# A Minibinder Against a DUF3224 Domain Protein

The surface covered by this binder consists of a run of strand near the target's N terminus, a turn with its flanking strands further along the chain, and a loop near the C terminus. The target is a DUF3224 domain-containing protein from Jaapia argillacea MUCL 33604, and the minibinder has 72 residues.

Target sequence: MPSIYTSTVMNKWDEDQTIEDTPRVTPAHAIFDLPEVKGKTATELIMSHLPDGNAAYVYAETITAEDFDGKKGSFIVQGSGIWDGKEHKATGTFEVVEGSGTGELKGIKGKGFSENTPKHGYRFEVTF

Starting binder sequence: GLRVLTESQLEFAVQVLVGEGVKVPPSDELARILAEEGVEIVRPPARRVRFDAADPESAEAIAHLAEILARR

The predicted pose of the binder on its target:
Amino acid sequence: MPSIYTSTVMNKWDEDQTIEDTPRVTPAHAIFDLPEVKGKTATELIMSHLPDGNAAYVYAETITAEDFDGKKGSFIVQGSGIWDGKEHKATGTFEVVEGSGTGELKGIKGKGFSENTPKHGYRFEVTF
Amino acid sequence: GLRVLTESQLEFAVQVLVGEGVKVPPSDELARILAEEGVEIVRPPARRVRFDAADPESAEAIAHLAEILARR
């Protein structure tokens, strides 16, 4: 099974409320660059900011890529995770929204998870 | 000289760097390193948190943090 990986590099982040009032729930919008697949996300998140400086989140995002295992197209994932604000690490999982694939990614399905080494990013377990 | 970053600028620079594979120390150690380098972290009042990597100030903050960490 091919292992598809990309780092996730923050490009834009826009969140409606300050993070000073904890615990709190706030919506956020983000774009992450996905260098290893020559792509970007368009991400919608609900952030749960905790008193200890960590955050839990749920999200849905469109991934658009020029080179996802040699394929061009887009698809949607939905997932959740936890950000460890002290160690700068993410743990979480996501699933491909079945039926969301376009272009050469039509028919993509599967899941993936956050990975922190060698870089913060996504590891995908998908089929076409 | 003394450099000033907002708390948000620091947090977003860390997010960029970990995505690029830079090893960033835990937050308490990072604070100590920045203090040793003469970087002041401030928390201005804010009602909206916004980051754009294409902003020259964001790019400068990211590069500065990366340089500091590379010397360690």

All structures and binding changes described here are computational predictions, not observations. Each mutant carries a script-chosen mutation in the binder and is compared with the reference, the best design so far. The starting design is the first reference.

## Helix 1 and the flanks of strand 3

The mutant p.Gly19Val is far inferior by the score. In binder helix 1, Gly19 lies close to the target's Ser7, Thr8, Val9, Lys119 and His120 while making little contact. With valine, no reliable bound arrangement is predicted. A branched side chain probably cannot fit where the helix approaches the target so closely.

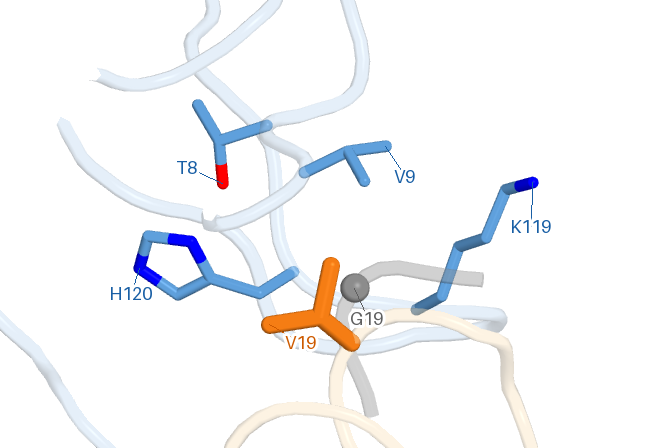
The p.Gly19Val site, with the old side chain in gray, the new one in orange, and target Thr8, Val9, Lys119 and His120 in blue. Each close-up shows one of several predicted models, with close polar atoms joined by dashes; the discussion ignores those that don't recur across predictions.

With p.Ala53Tyr, the score marks the design as inferior. This loop position just beyond strand 3 keeps its backbone hydrogen bond and contact with target Asn11. Elsewhere, binder Val18 loses its backbone bond to target His120, and binder Phe51 loses contact with target Met10 and Asn11. The bulky ring may disturb how neighboring residues settle.

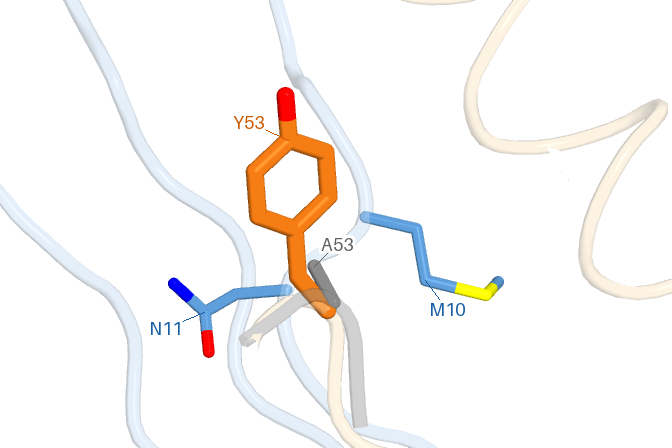
The p.Ala53Tyr site with target Met10 and Asn11.

The mutation p.Arg48Gln leaves the score essentially unchanged. On strand 3, arginine forms a salt bridge with target Asp14. Glutamine instead hydrogen-bonds to the target's Asp14 and Glu15 backbone and touches its Asp16. Neutral polar contacts apparently compensate for the lost charge pair.

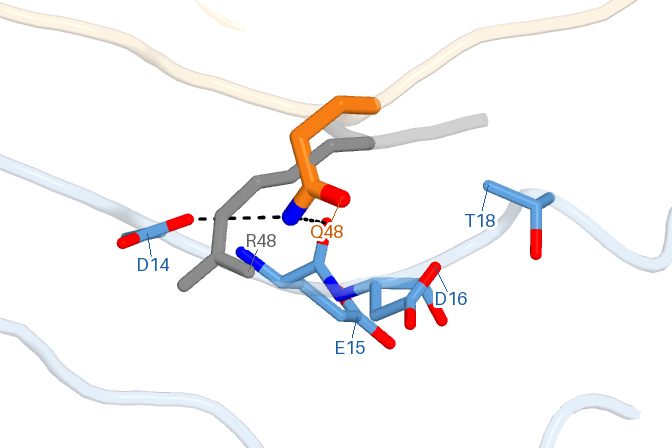
The p.Arg48Gln site with target Asp14, Glu15, Asp16 and Thr18.

By the score, p.Ala53Leu is level with the reference. Leucine preserves the backbone bond and contact with target Asn11. The bond from binder Val18 to target His120 disappears again, so that loss alone is unlikely to explain the tyrosine result.

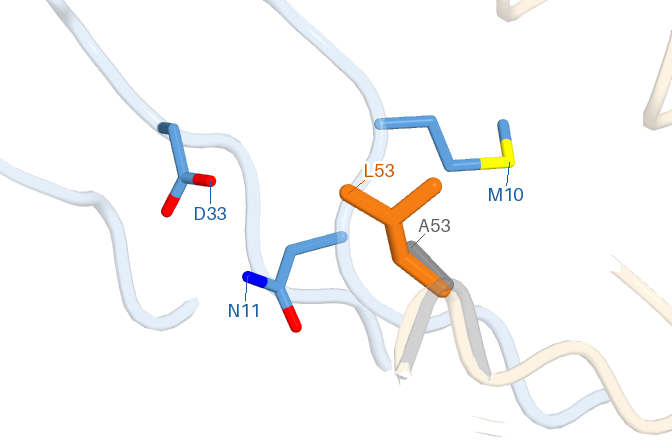
The p.Ala53Leu site with target Met10, Asn11 and Asp33.

## Strand 3 and the helices

The mutant p.Phe51His is superior by the score and becomes the reference. Phenylalanine on strand 3 rests against target Met10, Asn11 and Lys12 and forms a backbone hydrogen bond with target Trp13. Histidine retains only that bond, while binder Phe12 gains contact with target Asn11 and Lys12. One interpretation is that the smaller ring lets Phe12 settle more fully against the target strand.

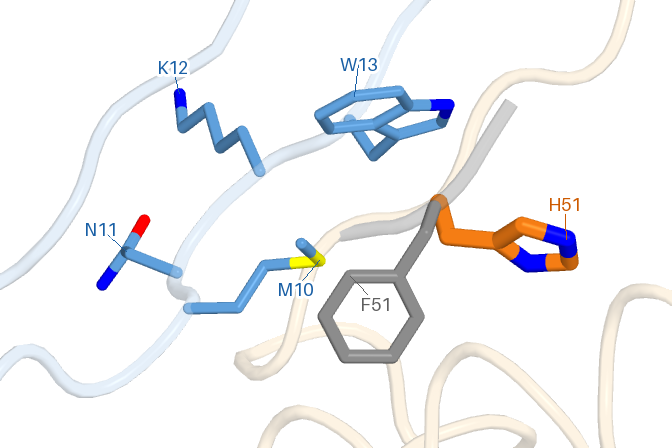
The p.Phe51His site with target Met10, Asn11, Lys12 and Trp13.

Changing the same position again, p.His51Asp, proves inferior by the score, so histidine stays. The backbone bond to target Trp13 survives, and binder Arg48 gains contact with target Asp16. These contacts do not explain the decline. Small size is evidently insufficient, and a negative charge may be unwelcome beside this acidic stretch of the target.

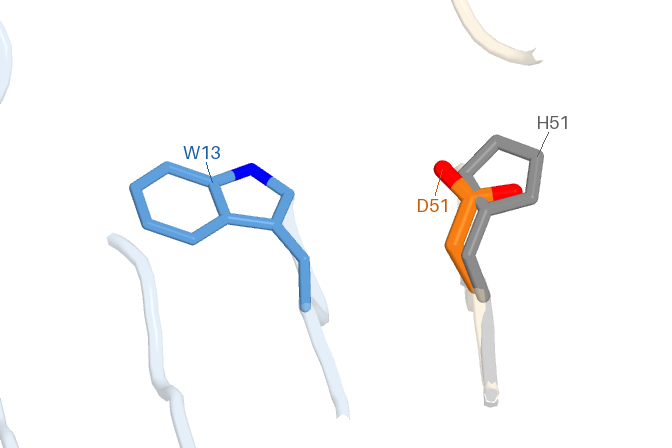
The p.His51Asp site with target Trp13.

The score rates p.Gly19Ser as greatly inferior. Where glycine only grazes the target, serine contacts its Val9 and hydrogen-bonds to its Met10 backbone. However, binder Glu11 loses a hydrogen bond to target Trp83, binder Phe12 separates from target Asn11, and binder Val16 from target Met10. Together with the valine result, this suggests that even a small side chain displaces helix 1.

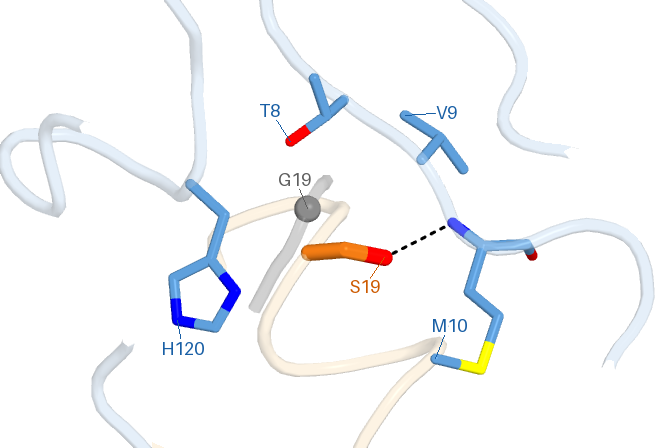
The p.Gly19Ser site with target Thr8, Val9, Met10 and His120.

For p.Ser27Met, the score hardly moves. Both residues, in helix 2, touch target Lys86 and bond with it backbone to backbone. Methionine also reaches target His88, while binder Glu11 loses its bond to target Trp83. The added contact brings no net benefit.

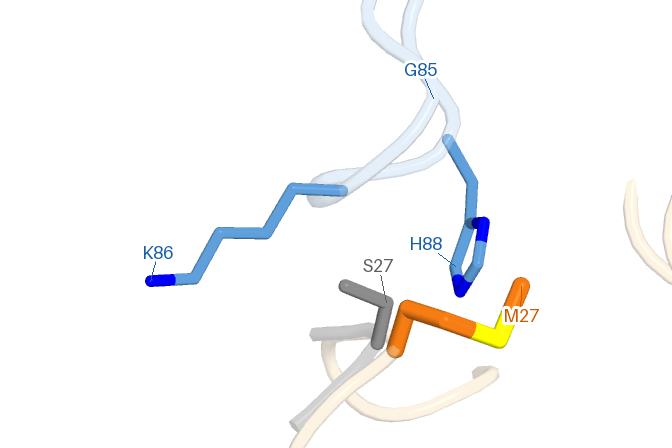
The p.Ser27Met site with target Gly85, Lys86 and His88.

The mutant p.Arg50Lys is equivalent to the reference by the score. Like arginine, lysine offers a long, positively charged side chain that lies against target Asp14 from strand 3. Binder Glu11 again loses its bond to target Trp83, which therefore seems dispensable.

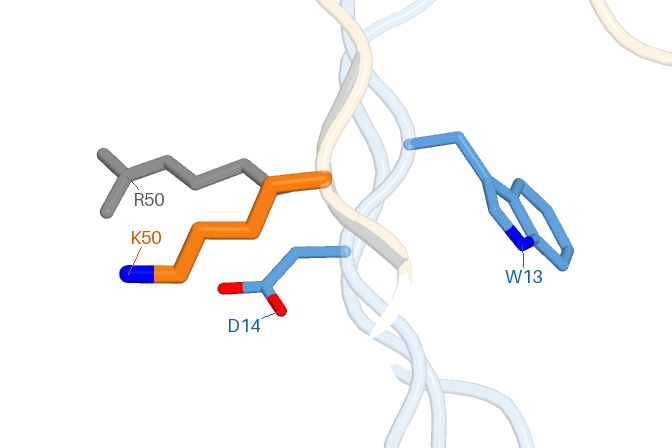
The p.Arg50Lys site with target Trp13 and Asp14.

## The start of strand 3 and the loops

With p.Arg47Gly, the design is superior by the score, and this mutation joins His51 in the reference. Arginine at the start of strand 3 only skims target Gln17 and Thr18. Glycine forms a backbone hydrogen bond with target Gln17, extending the pairing between the strands. Its flexibility may let the main chain adopt the geometry that this bond requires.

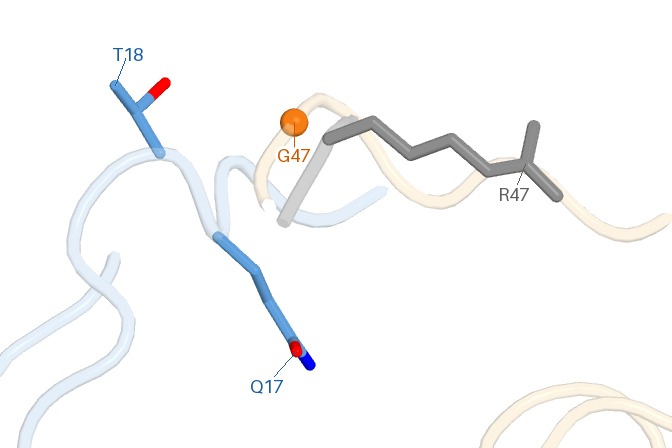
The p.Arg47Gly site with target Gln17 and Thr18.

The mutation p.Pro26His makes no appreciable difference to the score. In the loop before helix 2, proline touches target Glu87, whereas histidine touches target Lys86. One contact seems to serve as well as the other.

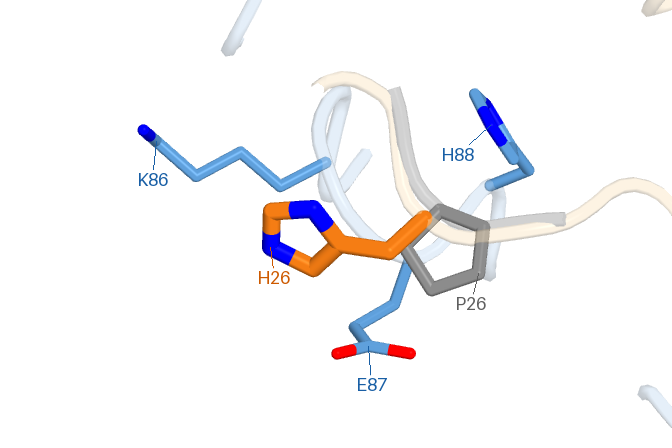
The p.Pro26His site with target Lys86, Glu87 and His88.

The score finds p.Ala53Arg comparable to the reference. Arginine keeps alanine's backbone bond and contact with target Asn11. Since leucine is also tolerated, length alone seems harmless here, and tyrosine's rigid ring is the likelier difficulty.

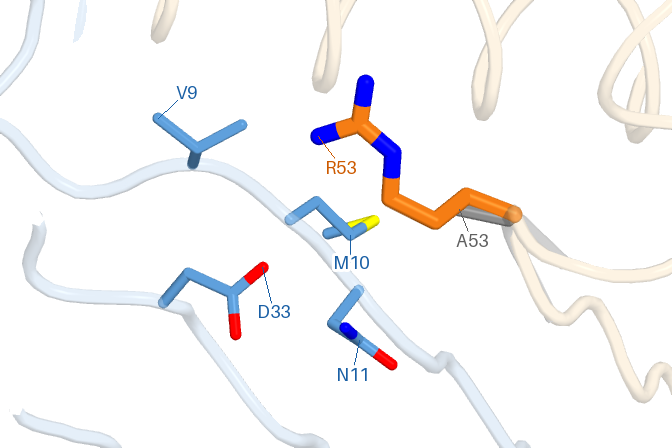
The p.Ala53Arg site with target Val9, Met10, Asn11 and Asp33.

## The face of helix 1 and nearby contacts

The mutant p.Gln15Asn is on a par with the reference by the score. Asparagine shortens this helix 1 side chain by a methylene group but still meets target Met10 and Trp83. Either amide apparently covers the patch adequately.

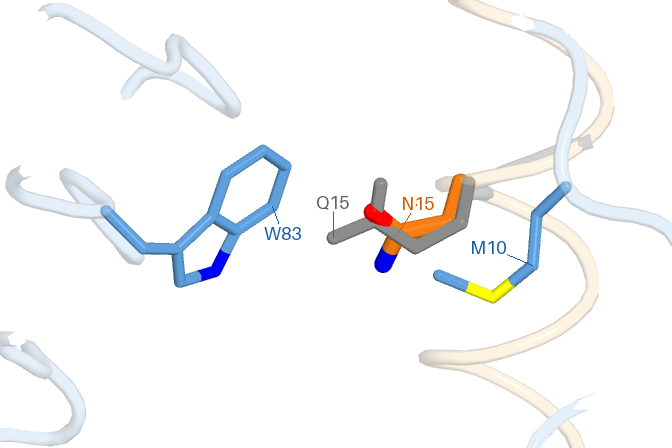
The p.Gln15Asn site with target Met10 and Trp83.

By the score, p.Phe12Asn is inferior by a wide margin. Phenylalanine in helix 1 spans target Met10, Asn11, Lys12 and Trp13, whereas asparagine reaches only Met10. Binder Asp52 also loses its salt bridge to target Lys12. New contacts from binder Arg48 to target Asp16 and binder His51 to target Met10 do not compensate. A small polar amide probably cannot replace the ring's broad nonpolar surface.

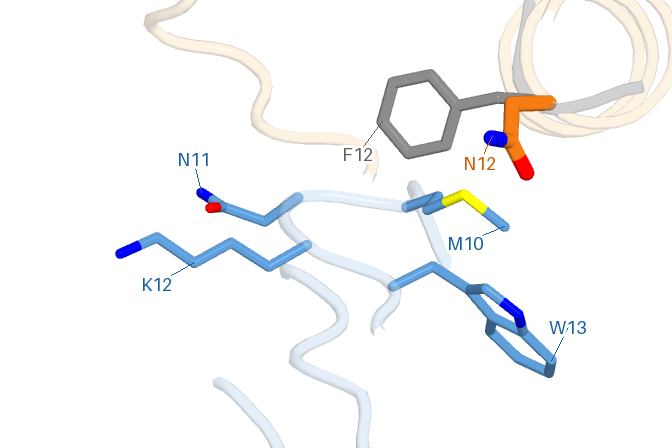
The p.Phe12Asn site with target Met10, Asn11, Lys12 and Trp13.

The charge reversal p.Glu20Arg is neutral by the score. Glutamate in helix 1 lies against target Val9, while arginine only brushes target Val9 and Lys119. Neither the charge nor the close contact appears important.

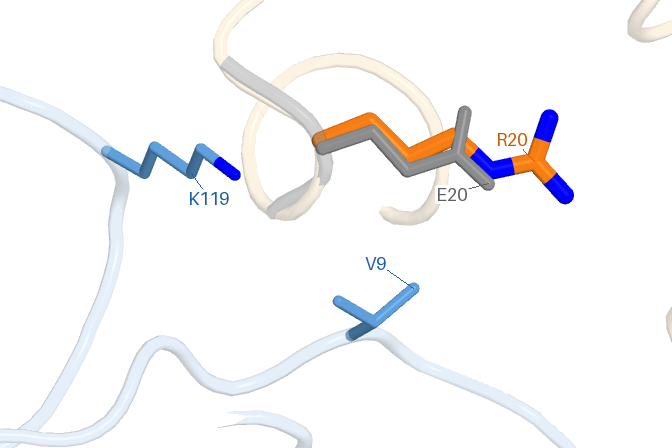
The p.Glu20Arg site with target Val9 and Lys119.

With p.Pro26Ser, the score holds steady. Serine gives up proline's contact with target Glu87 and merely skirts the target from Lys86 to His88. As with histidine, the loop seems to manage without proline's rigidity.

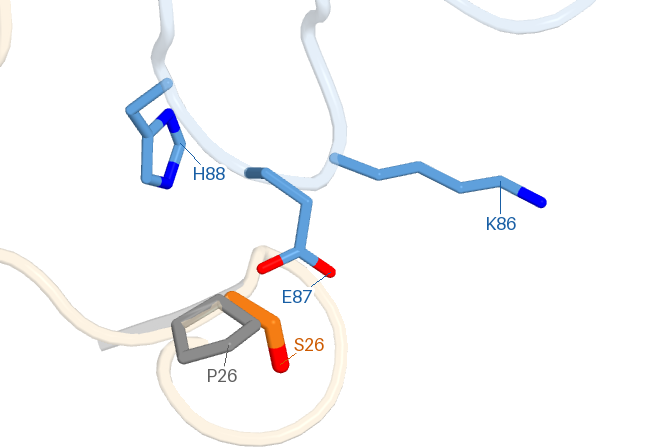
The p.Pro26Ser site with target Lys86, Glu87 and His88.

The score does not clearly separate p.Arg50Asn from the reference. In the current reference, Arg50 both touches target Asp14 and forms a salt bridge with it. Asparagine keeps only the contact, and binder Val49 gains one with target Glu15. Positive charge thus appears optional at this position.

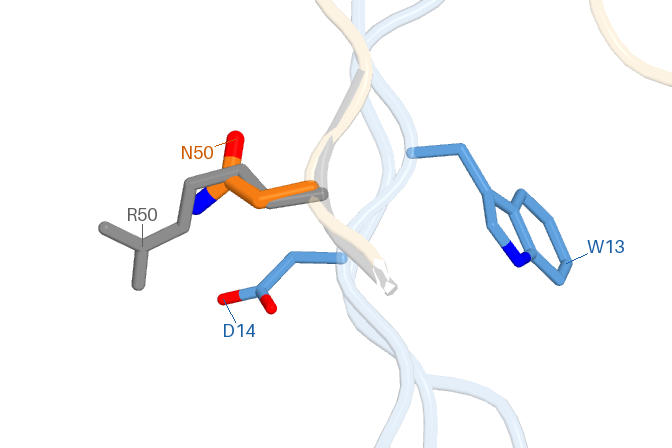
The p.Arg50Asn site with target Trp13 and Asp14.

The mutant p.Phe12Tyr is inferior by the score. Tyrosine retains contact with target Met10 and Asn11 and hydrogen-bonds to the Asn11 backbone, but loses phenylalanine's contacts with target Lys12 and Trp13. Accommodating the hydroxyl may shift the ring. Both replacements at this position add polarity and cover less of the target strand.

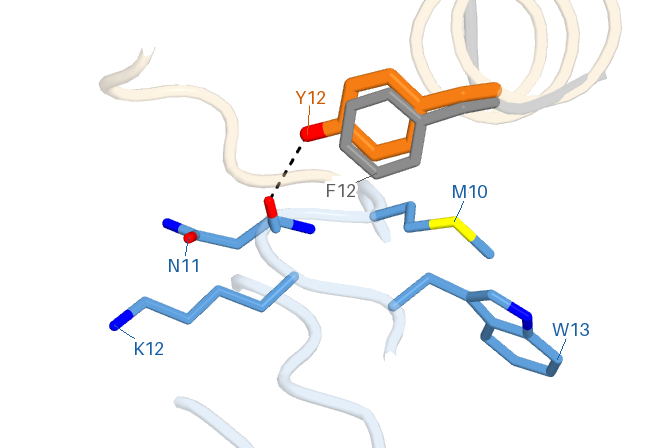
The p.Phe12Tyr site with target Met10, Asn11, Lys12 and Trp13.

## The interface as a whole

The best design is p.Arg47Gly + p.Phe51His. It is far superior to the starting design by the score, and its interface is predicted with confidence.

Final binder sequence: GLRVLTESQLEFAVQVLVGEGVKVPPSDELARILAEEGVEIVRPPAGRVRHDAADPESAEAIAHLAEILARR

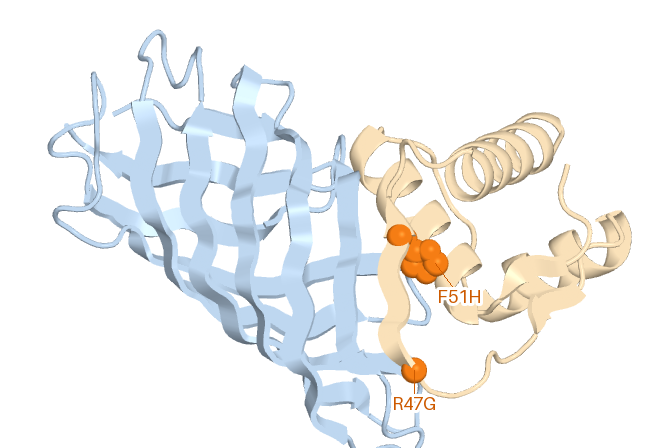
The final complex, with the target in pale blue, the binder in pale orange, and the side chains that differ from the start as orange spheres.

The predictions favor a binder that pairs with the target's N-terminal strand through the main chain. Binder Gly47, Val49, His51 and Ala53 bond to target Gln17, Glu15, Trp13 and Asn11, respectively. Glycine is preferred to arginine at position 47, and histidine to phenylalanine or aspartate at 51. Position 53 accepts alanine, leucine or arginine, but tyrosine is best avoided.

In binder helix 1, the predictions favor a nonpolar aromatic ring at position 12, covering target Met10 through Trp13, and glycine at 19. Asparagine or tyrosine at 12 and serine or valine at 19 all lower predicted binding, even when they add a hydrogen bond.

Binder positions 15, 20, 26, 27, 48 and 50 tolerate the substitutions tried, and either salt bridge to target Asp14 can be given up individually. Binder Val14 and Val24 against target His88, Val16 against target Met10, Val18 against target His120, and Asp52 paired with target Lys12 also contribute contacts, but their side-chain preferences remain untested. Overall, the predictions favor extended backbone pairing and a closely fitted helix over simply adding side-chain contacts.